# Shaping a minibinder against serine/threonine kinase 19

This site on serine/threonine kinase 19, from flowering plants (Mesangiospermae), poses a mixed chemical problem. Aromatic and aliphatic side chains lie beside charges and loop backbone, so a binder must cover greasy surface without stranding polar groups.

Target, possibly a single domain: MFFEDYIKQLAMAVKNFVSGNQHDLQVFEWFKKHVLESKLDVSIDHQELCMLLSVGGEVKDADVTLLLNAGLLTRQMIDPNMYWFAIPNIGSVLKGLSQGRKELLSYLNRRKYKEMLLAPLEKKRLRLSALDMRFHLRDLIGSGHLKVMQTPSGMLVRISND

Starting binder, 87 residues: PKELEEAVKEFKRKTGSPEAHLVLTFFDMVQDAVKEKGSQEAADTLREATDKTIEFLRSVKPGDDGLEVIARVANIYFRAVARIKSQ

Here is the predicted structure of the unmutated complex.
């Protein structure tokens, strides 16, 4: 859900941001196909960015500004020729992470044995997190705050005593 | 990914970020996409994304904002998924 929704949300955000300008839509498609899919580095310099975009067509100065305004790139403070690859709203989502962790741990801590079967737990909703329960479960299992055990009734999730 | 786990541990030590393990969560989520695609090309994409992540995490300094670092890593793995979907 998280990664698949990101790609769909990126396409929708691009469409909503550009109010029907055909060139702007092409620039976002060039960015997706020729930049995002070809580069996995954390940052990219201006010359390389323009070179990769130009595979799709003529690149104007306003095209880079379009990507910055959409939140797909941010300028590095120290070097204005360098851009970080960015994800719109990811900072807000990650800030909500600590609240979701707290809610989930609190919910399990209030139970008599501090445990719950995975299937019903996955259906619970958190009030303060935009991330789904599966993300928070992977987070807390990976951090060691929760452990998972196979039982005859299914996978059991329990708060780790350590 | 033992090398990735070591880089994440060092990142956590340097920045104190309680969210540092999310890097491993992002890896696991892309691995799900690789298994669904079932190709060597998808597996190579995850390996490249992980190598870039390790390189970036090793460049992190103690004063850096841990959540910002994690957001940059998330972007690497999101782009990896985009590449896998286009293969």
């Amino acid at each position: 859900m998280f990664f698949e929704d990101y790609i769909k949300q990126l396409a929708m955000a691009v469409k909503n941001f550009v109010s029907g300008n055909q060139h702007d839509l092409q620039v976002f498609e060039w960015f997706k196909k020729h930049v995002l899919e070809s580069k996995l580095d954390v940052s990219i310099d201006h010359q390389e960015l323009c070179m990769l975009l130009s595979v799709g067509g003529e690149v104007k100065d306003a095209d880079v500004t379009l990507l910055l305004n959409a939140g797909l790139l941010t300028r590095q403070m120290i070097d204005p020729n360098m851009y970080w690859f960015a994800i719109p709203n990811i900072g807000s989502v990650l800030k909500g992470l600590s609240q979701g962790r707290k809610e989930l741990l609190s919910y399990l801590n209030r139970r008599k044995y501090k445990e719950m079967l995975l299937a019903p737990l996955e259906k619970k909703r958190l009030r303060l997190s935009a991330l789904d329960m599966r993300f928070h479960l992977r987070d807390l299992i990976g951090s060691g705050h929760l452990k998972v055990m196979q039982t005859p009734s299914g996978m059991l999730v329990r708060i780790s005593n350590d | 990914p033992k090398e990735l786990e070591e880089a994440v541990k060092e990142f956590k030590r340097k920045t104190g970020s309680p969210e540092a393990h999310l890097v491993l969560t992002f890896f696991d989520m892309v691995q799900d996409a690789v298994k669904e695609k079932g190709s060597q090309e998808a597996a190579d994409t995850l390996r490249e994304a992980t190598d870039k992540t390790i390189e970036f995490l090793r460049s992190v300094k103690p004063g850096d904002d841990g959540l910002e670092v994690i957001a940059r890593v998330a972007n690497i793995y999101f782009r990896a998924v985009a590449r896998i979907k286009s293969q």

However plausible, the structures and outcomes here are computed, not measured. Each round mutates the best design so far and is compared with it. Helix numbers refer to the binder.

## Helix 4 and the surface it faces

Problem 1: Does the L67F variant gain or lose affinity for the target?

Solution: Neither; predicted affinity is about unchanged. Binder L67 only grazes target L94, while phenylalanine rests against target G91, L94 and K95. The wider contact brings no evident benefit, and leucine stays.

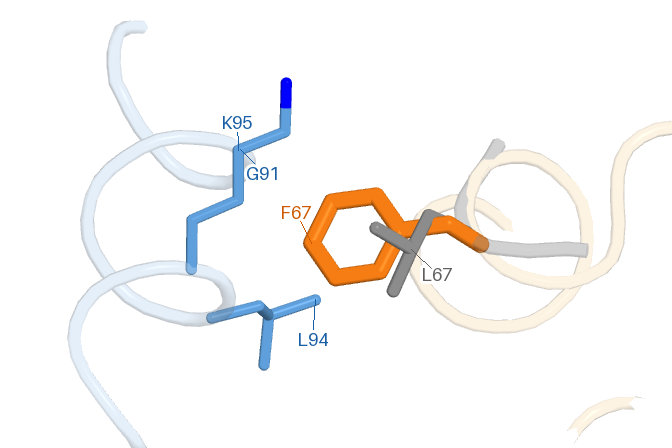
L67F beside target G91, L94 and K95, with the old side chain gray, the new one orange and target residues blue. Only one of the repeated predictions is pictured each time, with dashes for its possible hydrogen bonds; some don't hold up in repeat predictions, and the text doesn't count them.

Problem 2: Does binding get worse or better with A82L?

Solution: Better, by prediction. Binder A82 scarcely reaches target E37, but leucine meets target I7, K32, L36 and E37. It probably fills empty space beside the nonpolar I7 and L36. A82L is carried forward.

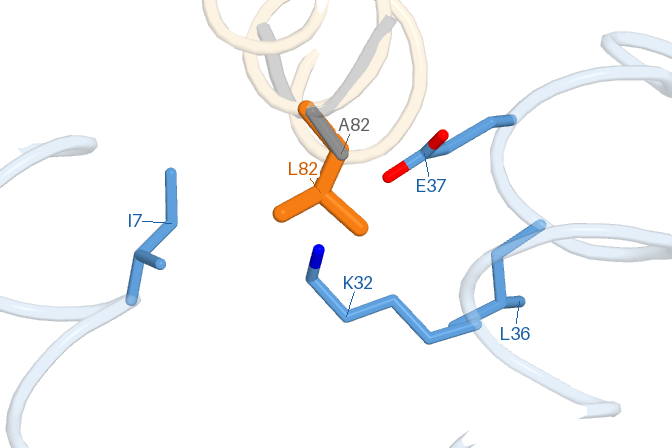
A82L among target I7, K32, L36 and E37.

Problem 3: Suppose someone swaps in Y77F. Is that an upgrade?

Solution: No, the prediction is more of a wash. Binder Y77 leans on target F3, whereas phenylalanine finds no lasting partner. Binder V30 also leaves F3 as binder K85 reaches it, which may partly compensate. Tyrosine stays.

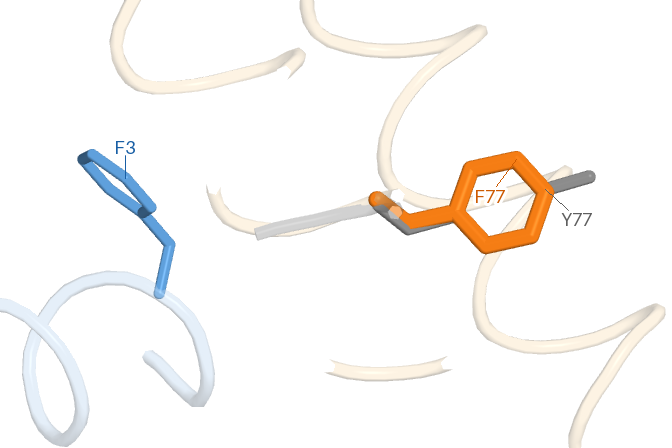
Y77F near target F3.

Problem 4: What is your best estimate: does I76L strengthen, weaken or preserve binding?

Solution: It weakens binding, by this prediction. Binder I76 touches target V42; leucine adds target L40 and D41, and binder L67 gains target L94. However, binder K52 and R79 lose target L40, and binder Y77 loses target F3. The differently branched side chain may displace useful neighbours, so isoleucine stays.

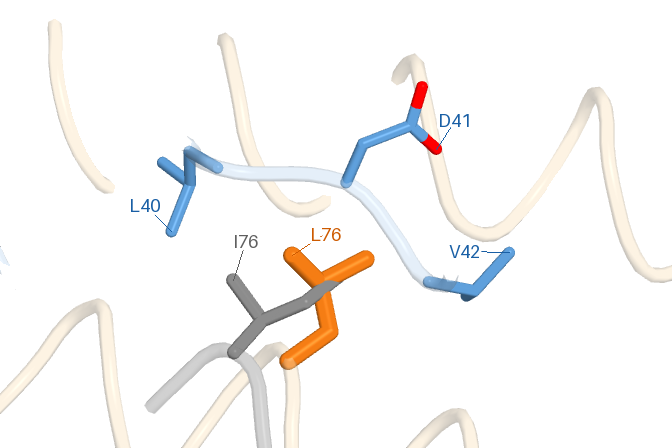
I76L beside target L40, D41 and V42.

Problem 5: Does R79E favour or disfavour binding?

Solution: It is predicted to disfavour binding severely. Binder R79 lies against target L36, L40 and F85 and hydrogen-bonds to the backbone of target K39 and D41. With glutamate, the complex cannot be modelled reliably. Glutamate cannot donate those bonds and would bring negative charge near D41, which may explain the loss. Arginine stays.

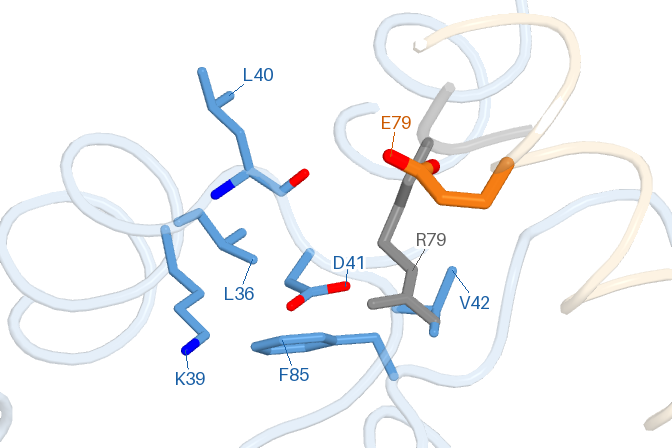
R79E with target L36, K39, L40, D41, V42 and F85.

## Around the target's aromatic rings

Problem 6: Does the T25V variant gain or lose affinity?

Solution: Neither; computed affinity holds roughly level. On helix 2, binder T25 contacts target R138. Valine, which has a methyl in place of the hydroxyl, also touches target F135. That makes no clear difference in this design, and the mutation is not kept.

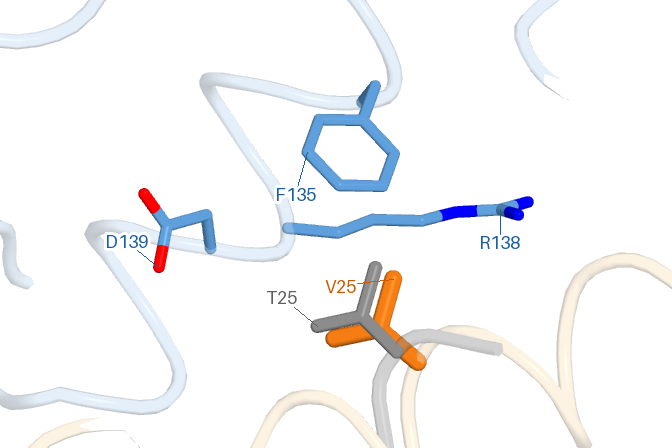
T25V near target F135, R138 and D139.

Problem 7: Can you tell whether binding gets worse or better with F26Y?

Solution: Most likely neither, by prediction. Binder F26, on helix 2, touches target F3 and F135, while tyrosine retains only F135. Binder V30 and Y77 lose F3 too, yet these losses carry no evident cost. Phenylalanine stays.

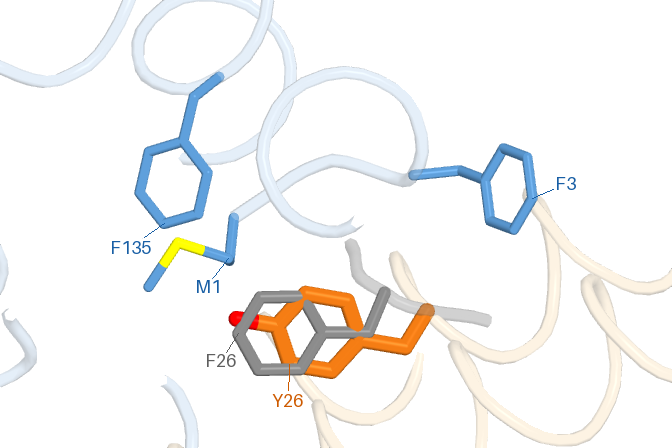
F26Y near target M1, F3 and F135.

Problem 8: Suppose A74V goes in. Is that an upgrade?

Solution: No, it is modelled as a wash. Binder A74, on helix 4, brushes target I87. Valine sits against target F2 and I90, and binder K85 picks up target I7. The extra nonpolar bulk seems tolerated without being needed, so alanine stays.

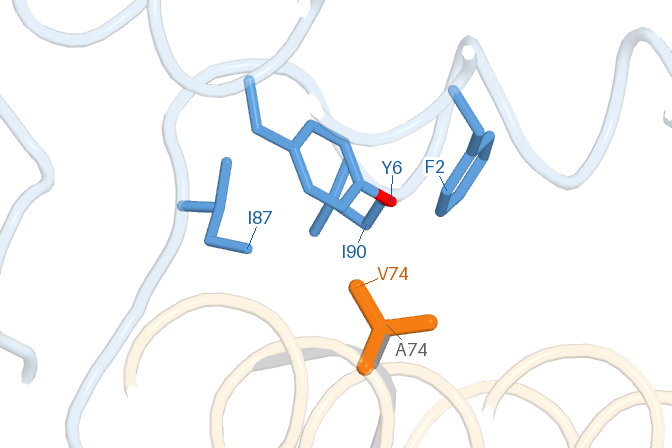
A74V among target F2, Y6, I87 and I90.

## Near the target's charged side chains

Problem 9: Would you estimate that K52A strengthens, weakens or preserves binding?

Solution: It weakens predicted binding. Binder K52, on helix 3, lies along target L40 and D41 and forms a salt bridge with D41. Alanine hardly reaches L40. Losing both the charge pair and the long carbon chain probably accounts for the drop. Lysine stays.

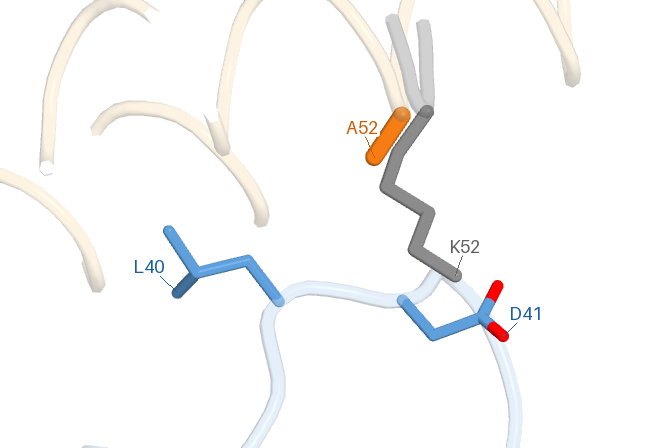
K52A beside target L40 and D41.

Problem 10: Comment on whether M29E favours or disfavours binding.

Solution: It favours binding in the prediction. Binder M29, on helix 2, contacts target F2, F3 and F135. Glutamate keeps these, adds target M1, hydrogen-bonds to the F2 backbone and forms a salt bridge with target R138. A charge can apparently suit an aromatic neighbourhood when polar partners are within reach. M29E is carried forward.

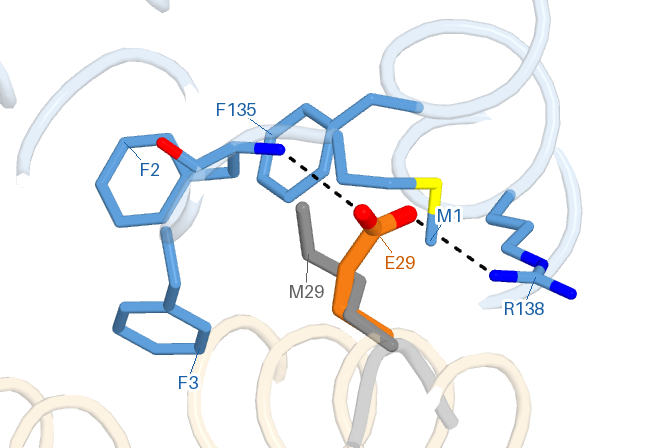
M29E among target M1, F2, F3, F135 and R138.

## Along the length of helix 4

Problem 11: Does the N75Q variant gain or lose affinity?

Solution: Neither; the prediction hardly moves. Binder N75 touches target F85 and I87 and hydrogen-bonds to the backbone of target A86. Glutamine preserves all this and also rests on A86, while binder F26 gains target F135. Either amide seems to serve, and asparagine stays.

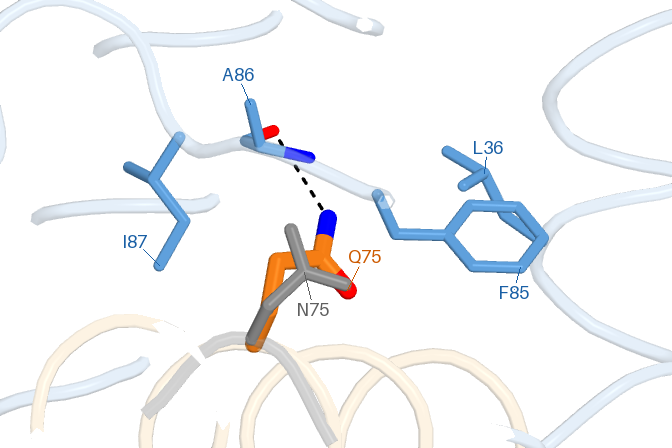
N75Q near target L36, F85, A86 and I87.

Problem 12: Does binding get worse or better with A80N?

Solution: Worse, as modelled. At binder position 80, alanine and asparagine both merely skim target L40, so the contacts do not explain the result. Asparagine's lower preference for helices is one possible cause. Alanine stays.

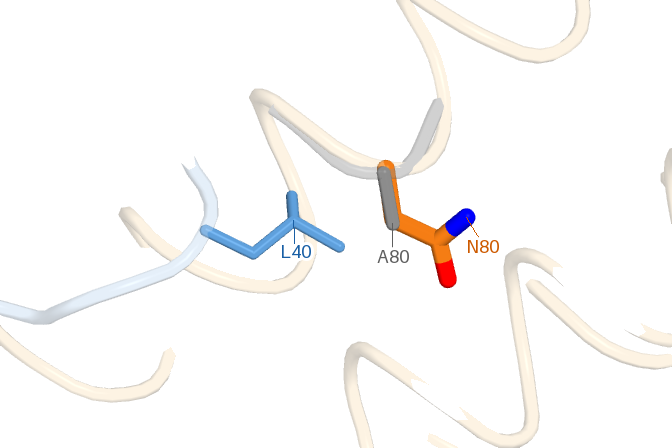
A80N near target L40.

Problem 13: Suppose someone swaps in A74F. Is that an upgrade?

Solution: No, predicted binding is much the same. Binder A74 now lightly touches target F3, I87 and I90. Phenylalanine settles against these and target F2 and Y6. As with valine, covering more nonpolar surface here brings no clear reward, and alanine stays.

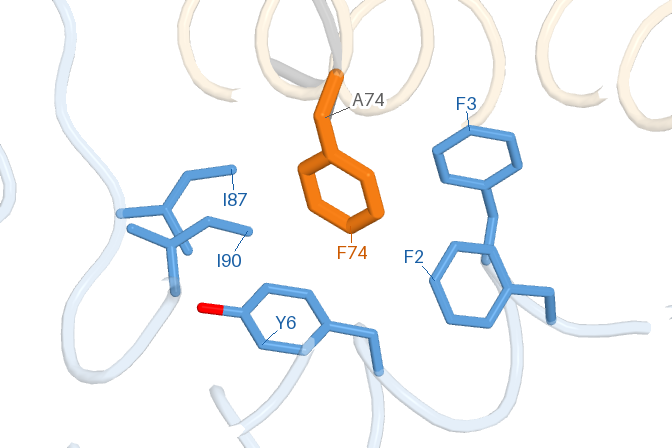
A74F among target F2, F3, Y6, I87 and I90.

Problem 14: By your estimate, does S86V strengthen, weaken or preserve binding?

Solution: It roughly preserves it, by this prediction. Binder S86, at the helix's end, makes glancing contact with target E37, and valine sits more fully against it. A nonpolar group probably has little to offer this acidic partner. Serine stays.

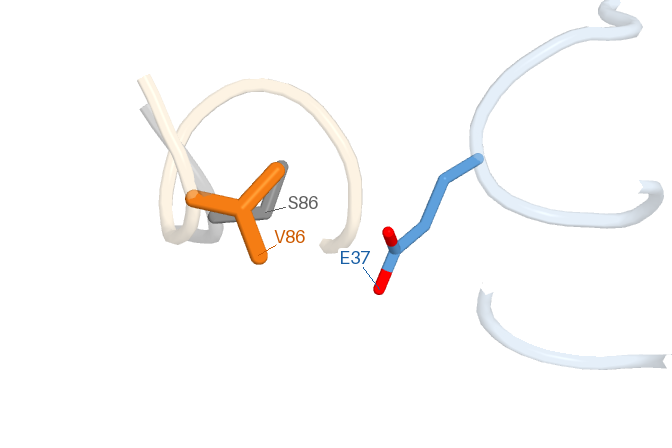
S86V beside target E37.

## Helix 2 beside target R138

Problem 15: Does D28E favour or disfavour binding?

Solution: It is predicted to do neither. Binder D28 rests against target R138, whereas the longer glutamate only grazes it, and binder A71 loses target I90. Keeping the negative charge may matter more than the exact fit. Aspartate stays.

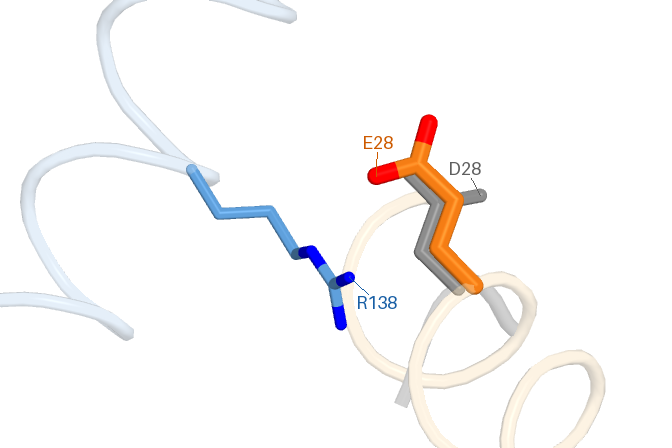
D28E beside target R138.

Problem 16: With M29E in place, does the T25V variant gain or lose affinity?

Solution: It gains predicted affinity. At binder position 25, threonine and valine now both contact target F135 and R138. Binder N75 gains target A86, while binder A71 loses target I90. These contacts do not explain why the result differs from round 6. Perhaps binder E29, a helical turn away, changes the setting so that a nonpolar group fits better. T25V is kept.

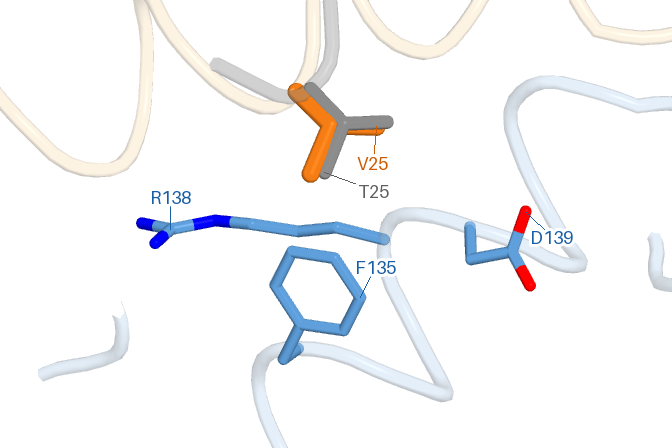
T25V near target F135, R138 and D139.

## What this target wants

The best design overall is T25V+M29E+A82L, predicted to bind far better than the start, with a confidently modelled interface.

Its sequence: PKELEEAVKEFKRKTGSPEAHLVLVFFDEVQDAVKEKGSQEAADTLREATDKTIEFLRSVKPGDDGLEVIARVANIYFRAVLRIKSQ

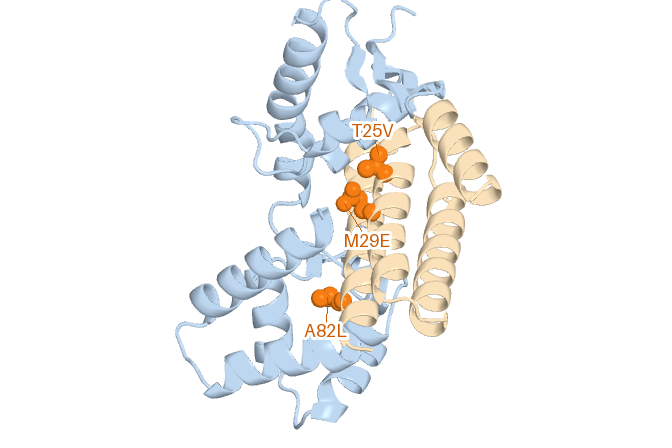
The whole final complex, with the target pale blue, the binder pale orange and side chains that differ from the start as orange spheres.

Along the target loop spanning K39 to V42, the predictions favour binder R79 donating hydrogen bonds to the backbone, binder K52 pairing with target D41, and binder I76 against target V42. Nearby, they favour leucine at binder 82 to reach target I7 and L36.

On helix 2, they favour glutamate at binder 29, linking the target's F2 backbone to its R138, and, with that glutamate present, valine at binder 25 against target F135. Either amide at binder 75 can bond to the target's A86 backbone. Binder F78 and H21 also sit in the modelled interface, against target I87 and D139 respectively, but no round tests them.

The predictions argue against reversing the charge at binder 79, trimming binder 52 to alanine, and placing leucine at binder 76 or asparagine at binder 80. Larger nonpolar side chains at binder 67, 74 and 86 add contact without a predicted gain, so contact alone is a poor guide on this surface.